Single-residue variants of a minibinder against 1-aminocyclopropane-1-carboxylate synthase

The target was an asterid 1-aminocyclopropane-1-carboxylate synthase, an enzyme of plant ethylene biosynthesis. The site comprised several largely hydrophobic strands, together with neighboring helices and loops bearing charged residues.

Target sequence, possibly one domain of the enzyme: MANGSNNFKITIEALEEAYNKAAEANIKVKGLIISNPSNPLGTILDMETLKSLVTFINKRNIHLVCNEIYSSTIFKPPSFISISEIIQHLECNSDLIHIVYSLSKDMGFPGFRVGIVYSYNDAVVNCGRKMSSFGLVSSQTQHLLALMLSDDDFVGRFLGESSKRIGNRHKHFTMGLEEVEINCLLPGNAGLFCWMDLRSLLKEPTFEDEMALWHVIIKEVKLNVSPGSSFHCVEPGWFRVCFANMDDATVAVALRRIQTFVAQTKKGEALLKNKPWQKKLQRSFSSQTYDDGLMSPHMLSPHSSIPHSPLL

Starting sequence of the 72-residue binder: GDDDERAVEAAIYAQLAVLFGIGYTPEERERYFGNFPVVFVSARDENGRPRTRRERRAAARAAVAELMRERQ

Backbone model:
């Protein structure tokens, strides 16, 4: 299980525990879903963790779905390691390995949304092609996009510039947060989000107070954040903020509002004095979500066990 | 937006769940897959060799571009 005491790191022990609990509940696990880079953490998996994941799914003969949608958003070291690099180093049944991607972030076009599944399993590819539908945009837009997608040099320059801009905004925003002593999970180097530690701003270490804080942030700070519970974080007080969609003026306003809010809260805290529970609440994250035989340490679901009608 | 990417992820996971024999009804598949296209691409080249990350992305872009040209 990922938790704050080990920087939200996935362990094989947690995966084995989740697998065994599913078996005890008479659920046949058919696959494991992981996100790398992580949403909401903004972190990437190292080689040792990736090797352990492949070993686990190979031992249990279950599918591995590695969501790499944010892999093009790496903006500083360390470099991203795809699950595909593990296949070169380990003897494994690669027919169990599937990689999820999306062209939406690579191209930055509003309304352009195409999901990609890479699979080493030809049967999966062939069946998936028969199941797939392809939505249409206007025919002039389709022609332009096809030309741009075929231009590898353009795509490469676009991704490089996009990653640089993401990194600059990340640096600007996190430096501003540090000035008001708000910590982000380090080493965040990917994605469009920061994972903020706001536990010191809770009145009590409860999800009720997390939701109350969330409402205050939305309405008074006017910063669009998501509470950690919507990502199955078991410890209240962690929040995801999307920094990449804010221009420089918006970041400046958000940082000023955060600074004011933190100052007012700390003044009130000094009057109320002493939250001893805060020293102990720093190291928890949600375990796995079981869903029709798919398990995930970070399944994004604020609602029922069905991950949702995602739609939205 | 973030809601759009979650929708794309959910559509992908629903399609994969069906392929893995996890029970989504045809009605659930239609609800989840909507107008979010999912393109399946081999992670191996024509010689059966695993593609690199760059090669996979190029293959995905080529597959999508070809589908767009065919639909005109």
């Amino acid at each position: 299980m990922a938790n704050g005491s080990n920087n939200f790191k996935i362990t094989i022990e947690a995966l084995e525990e989740a697998y065994n609990k599913a078996a005890e509940a008479n659920i046949k696990v058919k696959g494991l879903i992981i996100s790398n880079p992580s949403n909401p953490l903004g972190t990437i998996l190292d080689m040792e963790t990736l090797k352990s994941l492949v070993t686990f799914i190979n031992k249990r003969n279950i599918h591995l779905v590695c969501n790499e949608i944010y892999s093009s958003t790496i903006f500083k070291p360390p470099s991203f390691i795809s699950i595909s690099e593990i296949i070169q180093h380990l003897e494994c049944n690669s027919d169990l390995i599937h990689i999820v991607y999306s062209l939406s972030k690579d191209m930055g076009f509003p309304g352009f949304r195409v999901g990609i599944v890479y699979s080493y399993n030809d049967a999966v590819v062939n069946c998936g092609r028969k199941m797939s539908s392809f939505g249409l945009v206007s025919s002039q837009t389709q022609h332009l996009l096809a030309l741009m997608l075929s231009d590898d040099d353009f795509v490469g320059r676009f991704l490089g510039e996009s990653s640089k801009r993401i990194g600059n905004r990340h640096k600007h925003f996190t430096m501003g947060l540090e000035e008001v002593e708000i910590n982000c999970l380090l080493p965040g180097n990917a994605g469009l989000f920061c994972w903020m530690d706001l536990r010191s701003l809770l009145k009590e270490p409860t999800f009720e107070d997390e939701m109350a804080l969330w409402h205050v942030i939305i309405k008074e700070v006017k910063l669009n954040v998501s509470p950690g519970s919507s990502f199955h974080c078991v410890e209240p007080g962690w929040f995801r903020v999307c920094f990449a969609n804010m221009d420089d003026a918006t970041v400046a306003v958000a940082l000023r509002r955060i600074q004011t809010f933190v100052a007012q809260t700390k003044k009130g805290e000094a009057l109320l004095k002493n939250k001893p529970w805060q020293k102990k609440l720093q190291r928890s994250f949600s375990s796995q979500t079981y869903d029709d035989g798919l398990m995930s340490p970070h399944m994004l679901s604020p609602h029922s066990s069905i991950p949702h009608s995602p739609l939205l | 937006g973030d809601d759009d990417e979650r929708a794309v992820e959910a559509a992908i996971y629903a399609q994969l769940a069906v392929l893995f024999g996890i029970g989504y009804t045809p009605e659930e598949r239609e609800r989840y897959f909507g107008n979010f296209p999912v393109v399946f691409v081999s992670a191996r080249d024509e010689n059966g060799r695993p593609r690199t990350r760059r090669e996979r992305r190029a293959a995905a872009r080529a597959a999508v571009a070809e589908l767009m040209r065919e639909r005109q």

In the starting model, the binder's first helix lay across target V65 and V100, with its acidic end near K105, R113 and R240. Binder residues 37 to 43 paired through their backbone with the target strand from G115 to S119, and the binder's third helix covered target L103, Y118 and L149. All structures and binding effects described here were computed, and however plausible, none was measured. Each design made one change to the parent, the best-ranked sequence at that point.

Design 1. R to Y at position 61, in the third helix, was predicted to be neutral. The arginine had formed a salt bridge with target D152 and a hydrogen bond to the L149 backbone. Tyrosine gave these up but stayed against target L149 and V155, reached L103 and hydrogen-bonded to D106, apparently an even exchange.

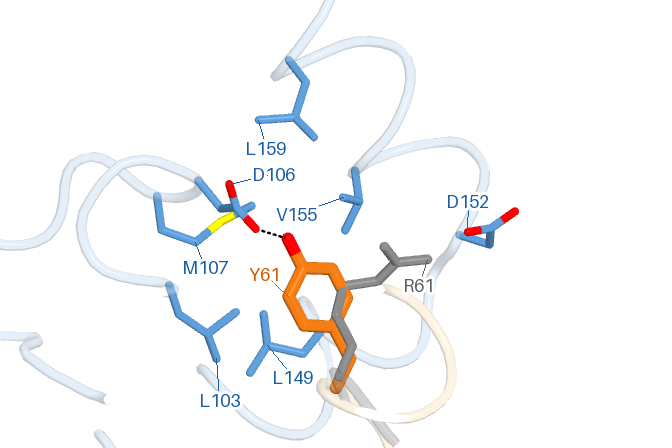
R to Y at position 61, with the old side chain in gray, the new one in orange and target residues including L103, D106, L149 and D152 in blue. In every panel, a dashed line is a polar contact in that particular model; the text follows the consensus of the predictions, so the two can differ.

Design 2. R to M at position 61 also ranked level with the parent. Methionine made only nonpolar contacts, with target L103 and L149. Taken with the tyrosine result, this suggested that hydrophobic packing could stand in for the salt bridge. The parent kept its arginine.

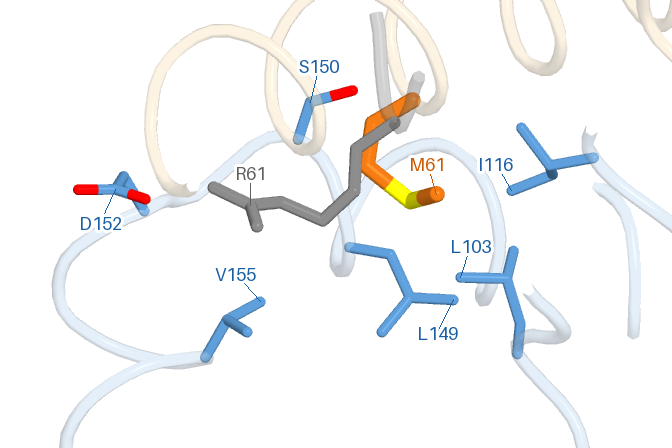
R to M at position 61, with target L103, L149, D152 and V155.

Design 3. P to A at position 37, just before the binder's strand, was predicted to be tolerated but brought no gain. Alanine preserved proline's backbone hydrogen bond with target G115 and its contacts with V114 and F134. Packing against target R113 gave way to a backbone hydrogen bond, so the proline ring appeared dispensable.

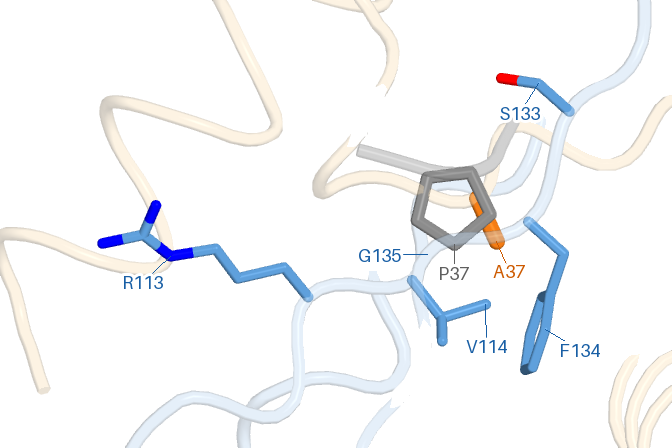
P to A at position 37, beside target R113, V114 and F134.

Design 4. The calculation was indifferent to R to F at position 69, late in the third helix. A hydrogen bond to target S150 was replaced by packing against H143 and A146. The new contact probably did no more than offset the old one.

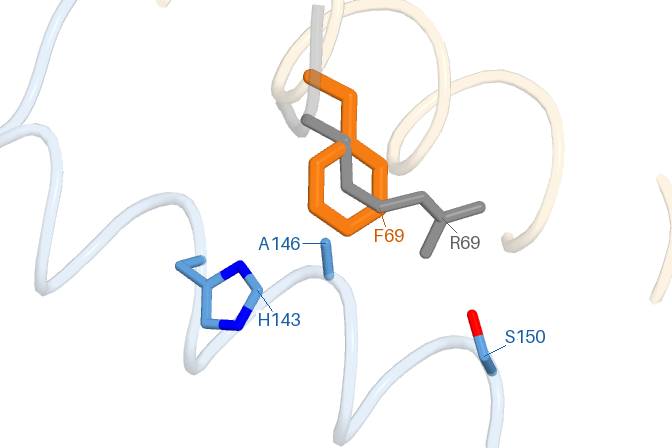
R to F at position 69, with target H143, A146 and S150.

Design 5. A to D at position 10, in the first helix, left the ranking essentially unchanged. Neither residue held a persistent contact with the target, so the added carboxylate presumably had little to attract or repel.

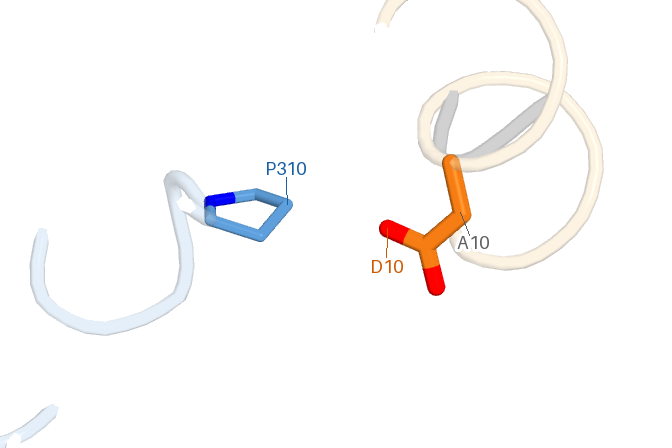
A to D at position 10, with target P310.

Design 6. L to D at position 16, further along that helix, was predicted to be neutral. Leucine had rested on target V65, whereas aspartate found no stable partner. The binder shifted, and its D2 and D4 lost their salt bridges to target R240 and R113. The contacts did not explain why these losses were tolerated.

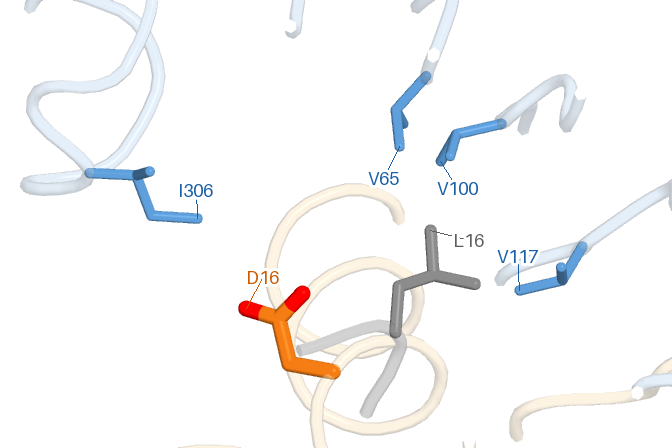
L to D at position 16, with target V65, V100 and V117.

Design 7. Y to A at position 13, in the first helix, was predicted to diminish binding. Tyrosine had lain against target I33 and V65 and hydrogen-bonded to N67. With alanine the binder moved, placing this position by target V124 and C127. The salt bridges of binder D2 and D4 broke again, but design 6 had tolerated that, making the missing ring and hydroxyl the likelier cause.

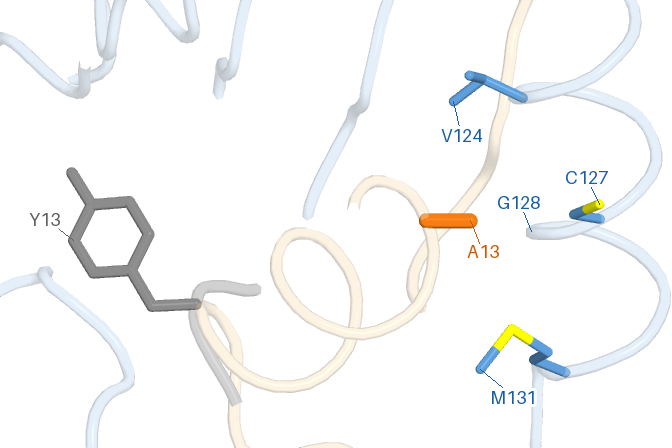
Y to A at position 13, with the old binder overlaid on the new pose near target V124, C127 and M131.

Design 8. R to M at position 71, near the C terminus, ranked about the same as the parent. Both side chains touched target F134 and L136, suggesting that a long aliphatic segment served with or without a charge. The starting design remained the parent.

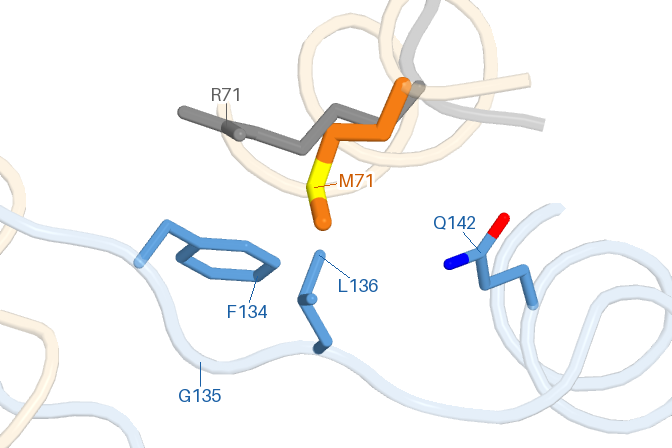
R to M at position 71, beside target F134 and L136.

Design 9. N to D at position 35, in the loop before the strand, was predicted to boost binding greatly. Asparagine had made no lasting target contact, and aspartate only grazed target R113, while binder F20 lost contact with target V65 and H98. Attraction between the new carboxylate and R113 was a plausible contributor, although so slight a contact did not account for the size of the gain. This design became the parent.

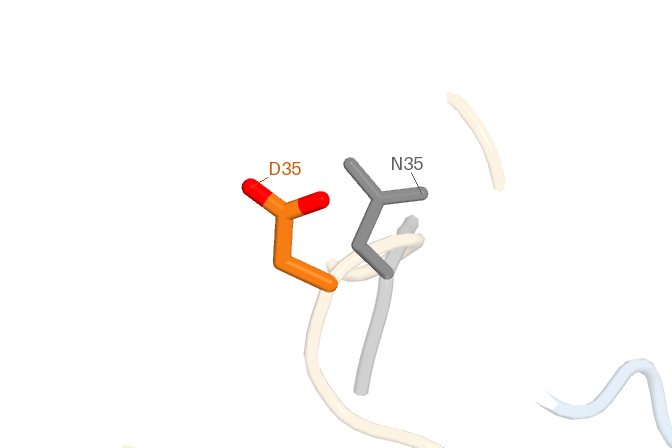
N to D at position 35, with no target residue near enough to be drawn.

Design 10. R to Y at position 6, early in the first helix, was neither favored nor disfavored by the calculation. It removed a positive charge from the vicinity of target R240, but the tyrosine merely brushed target P302, H303 and S304. Any relief of repulsion seemed too small to matter, and the change was not kept.

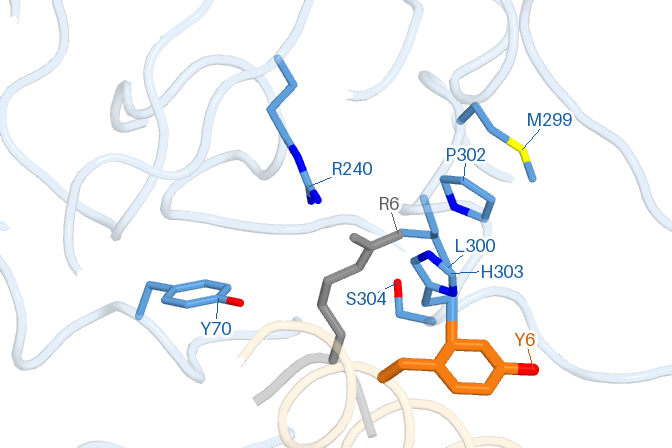
R to Y at position 6, with target R240, P302, H303 and S304.

Design 11. F to P at position 36, next to the new aspartate, was predicted to be damaging. Phenylalanine had lain against target R113, whereas proline made only a glancing contact with target S133 in a shifted pose. An aromatic face suits an arginine partner, so its loss may have been responsible, as may proline's restriction of the loop backbone.

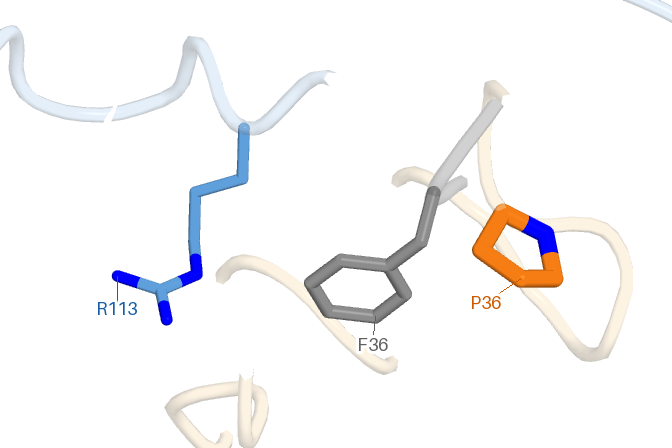
F to P at position 36, beside target R113.

Design 12. Q to L at position 15, in the first helix, ranked better than the parent. Glutamine had scarcely reached target M131, but leucine settled against V65, H98 and V117 as the binder repositioned. Covering this largely nonpolar strand surface probably outweighed the hydrogen bonds that binder R53 and R56 lost to target S71 and S82. The change was carried forward alongside D35.

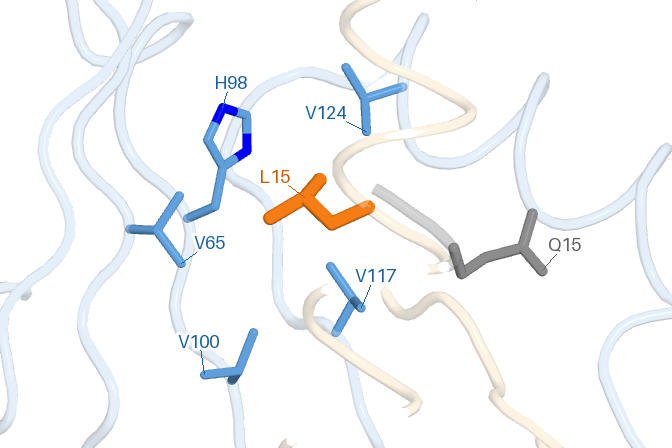
Q to L at position 15, with the old binder overlaid on the new pose near target V65, H98 and V117.

Design 13. G to E at position 23, in the loop after the first helix, was predicted to be beneficial. Neither residue engaged the target consistently, and binder L16 lost a contact with target L294, so the contacts offered no explanation. An effect on loop conformation or overall charge was possible. The new parent carried L15, E23 and D35.

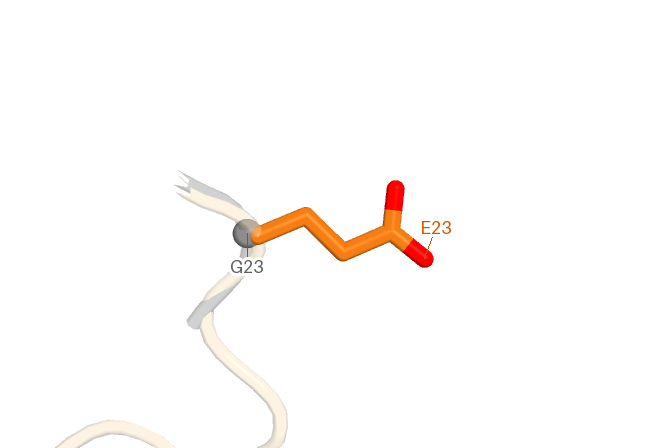
G to E at position 23, with no target residue within drawing range.

Design 14. V to F at position 8, in the first helix, was disfavored by the calculation. Valine had fitted against target I69 and Y101, while phenylalanine kept I69 and spread to N67, V100 and L300. Nearby, binder D4, E5 and A11 lost contacts with target I69, Y70 and V100, respectively. The larger ring seemed to gain its contacts at its neighbors' expense, and valine was retained.

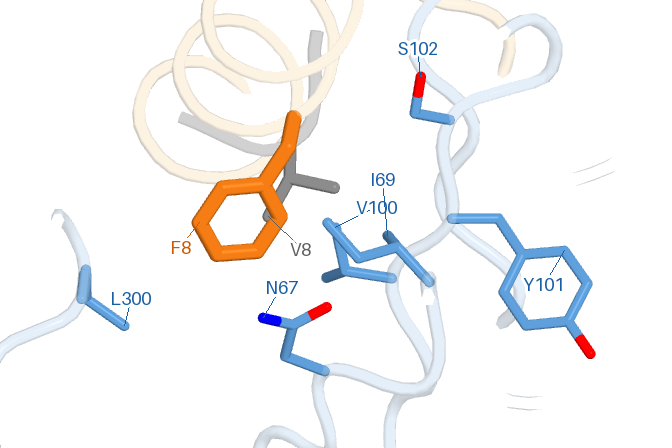
V to F at position 8, with target N67, I69, V100, Y101 and L300.

Design 15. A to V at position 7, in the same helix, ranked worse. Alanine had lightly touched target S102, V114 and G115, and valine instead leaned on R113. The hydrogen bonds from binder D4 and E5 to target S102 and Y70 disappeared, suggesting that even modest added bulk disturbed the seating of this end of the helix.

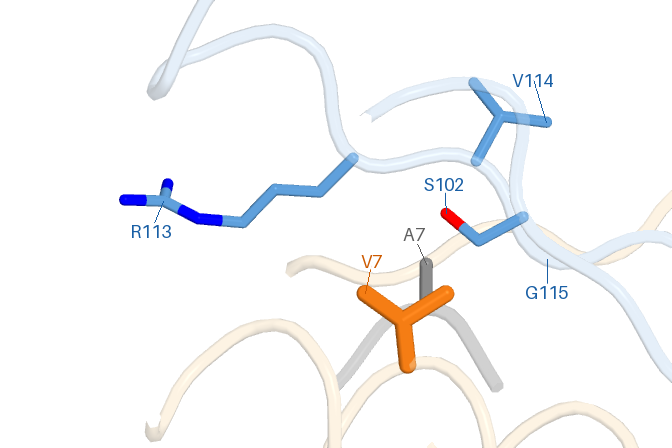
A to V at position 7, with target S102, R113, V114 and G115.

Design 16. A to F at position 7 was likewise predicted to be deleterious. The ring made fuller contact than alanine, meeting target S102, S104 and R113, but binder D3 no longer packed against R113. As with valine, binder D4 lost its hydrogen bond to target S102 and binder V8 left target Y101. Both results pointed to a position with little spare room, and alanine stayed.

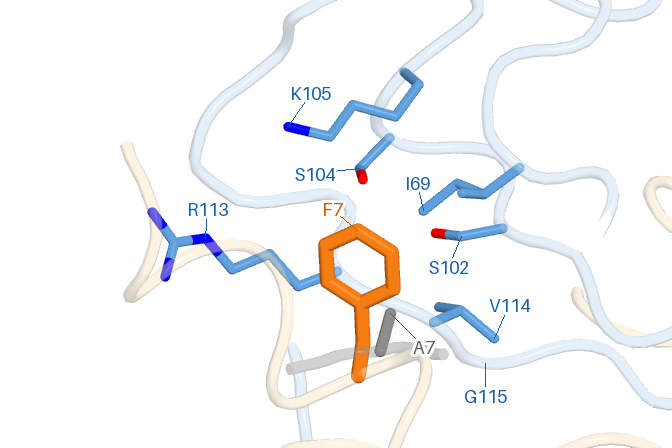
A to F at position 7, with target S102, S104 and R113.

Design 17. R to E at position 57, in the third helix, was predicted to diminish binding. In the parent, arginine lay against target D106 and M107 and formed a salt bridge with D106. Glutamate had only a marginal contact with target Y118. Reversing the charge probably replaced attraction to D106 with repulsion, and the change was not adopted.

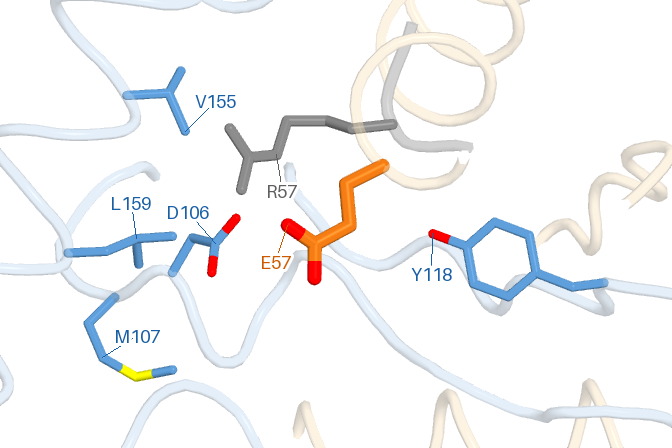
R to E at position 57, with target D106, M107 and Y118.

Design 13 was the best overall and ranked far better than the start, with a confidently predicted interface. It combined Q to L at position 15, G to E at position 23 and N to D at position 35.

Final sequence: GDDDERAVEAAIYALLAVLFGIEYTPEERERYFGDFPVVFVSARDENGRPRTRRERRAAARAAVAELMRERQ

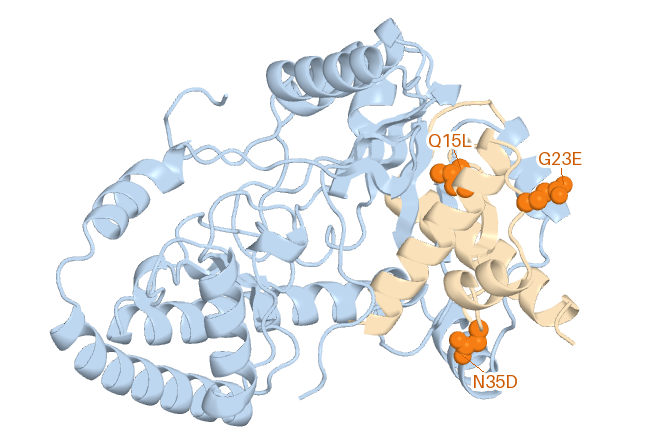
The final complex, with the target in pale blue, the binder in pale orange and the side chains that differ from the start as orange spheres.

Overall, the predictions favored a first helix with leucine at position 15 against target V65, H98 and V117, and compact residues at positions 7 and 8. Tyrosine was preferred to alanine at position 13, although it was tested in the starting pose and had no steady contact in the final one. Charge complementarity also appeared to matter. In the final model, binder D35 formed a salt bridge with target R113, against which the aromatic F36 also lay, and binder R57 paired with target D106. Glutamate was favored at position 23 without an evident partner.

Several positions that were never varied also carried the modelled interface. Binder V39, V41 and A43 paired through the backbone with the target strand from G115 to S119. Binder F40, V64 and M68 supplied hydrophobic packing, and binder D3 and D4 met target R113 and K105. Positions 6, 10, 16, 37, 61, 69 and 71 accepted the changes tried without gain. The predictions argued against added bulk at positions 7 and 8, truncation to alanine at 13, proline at 36 and a negative charge at 57.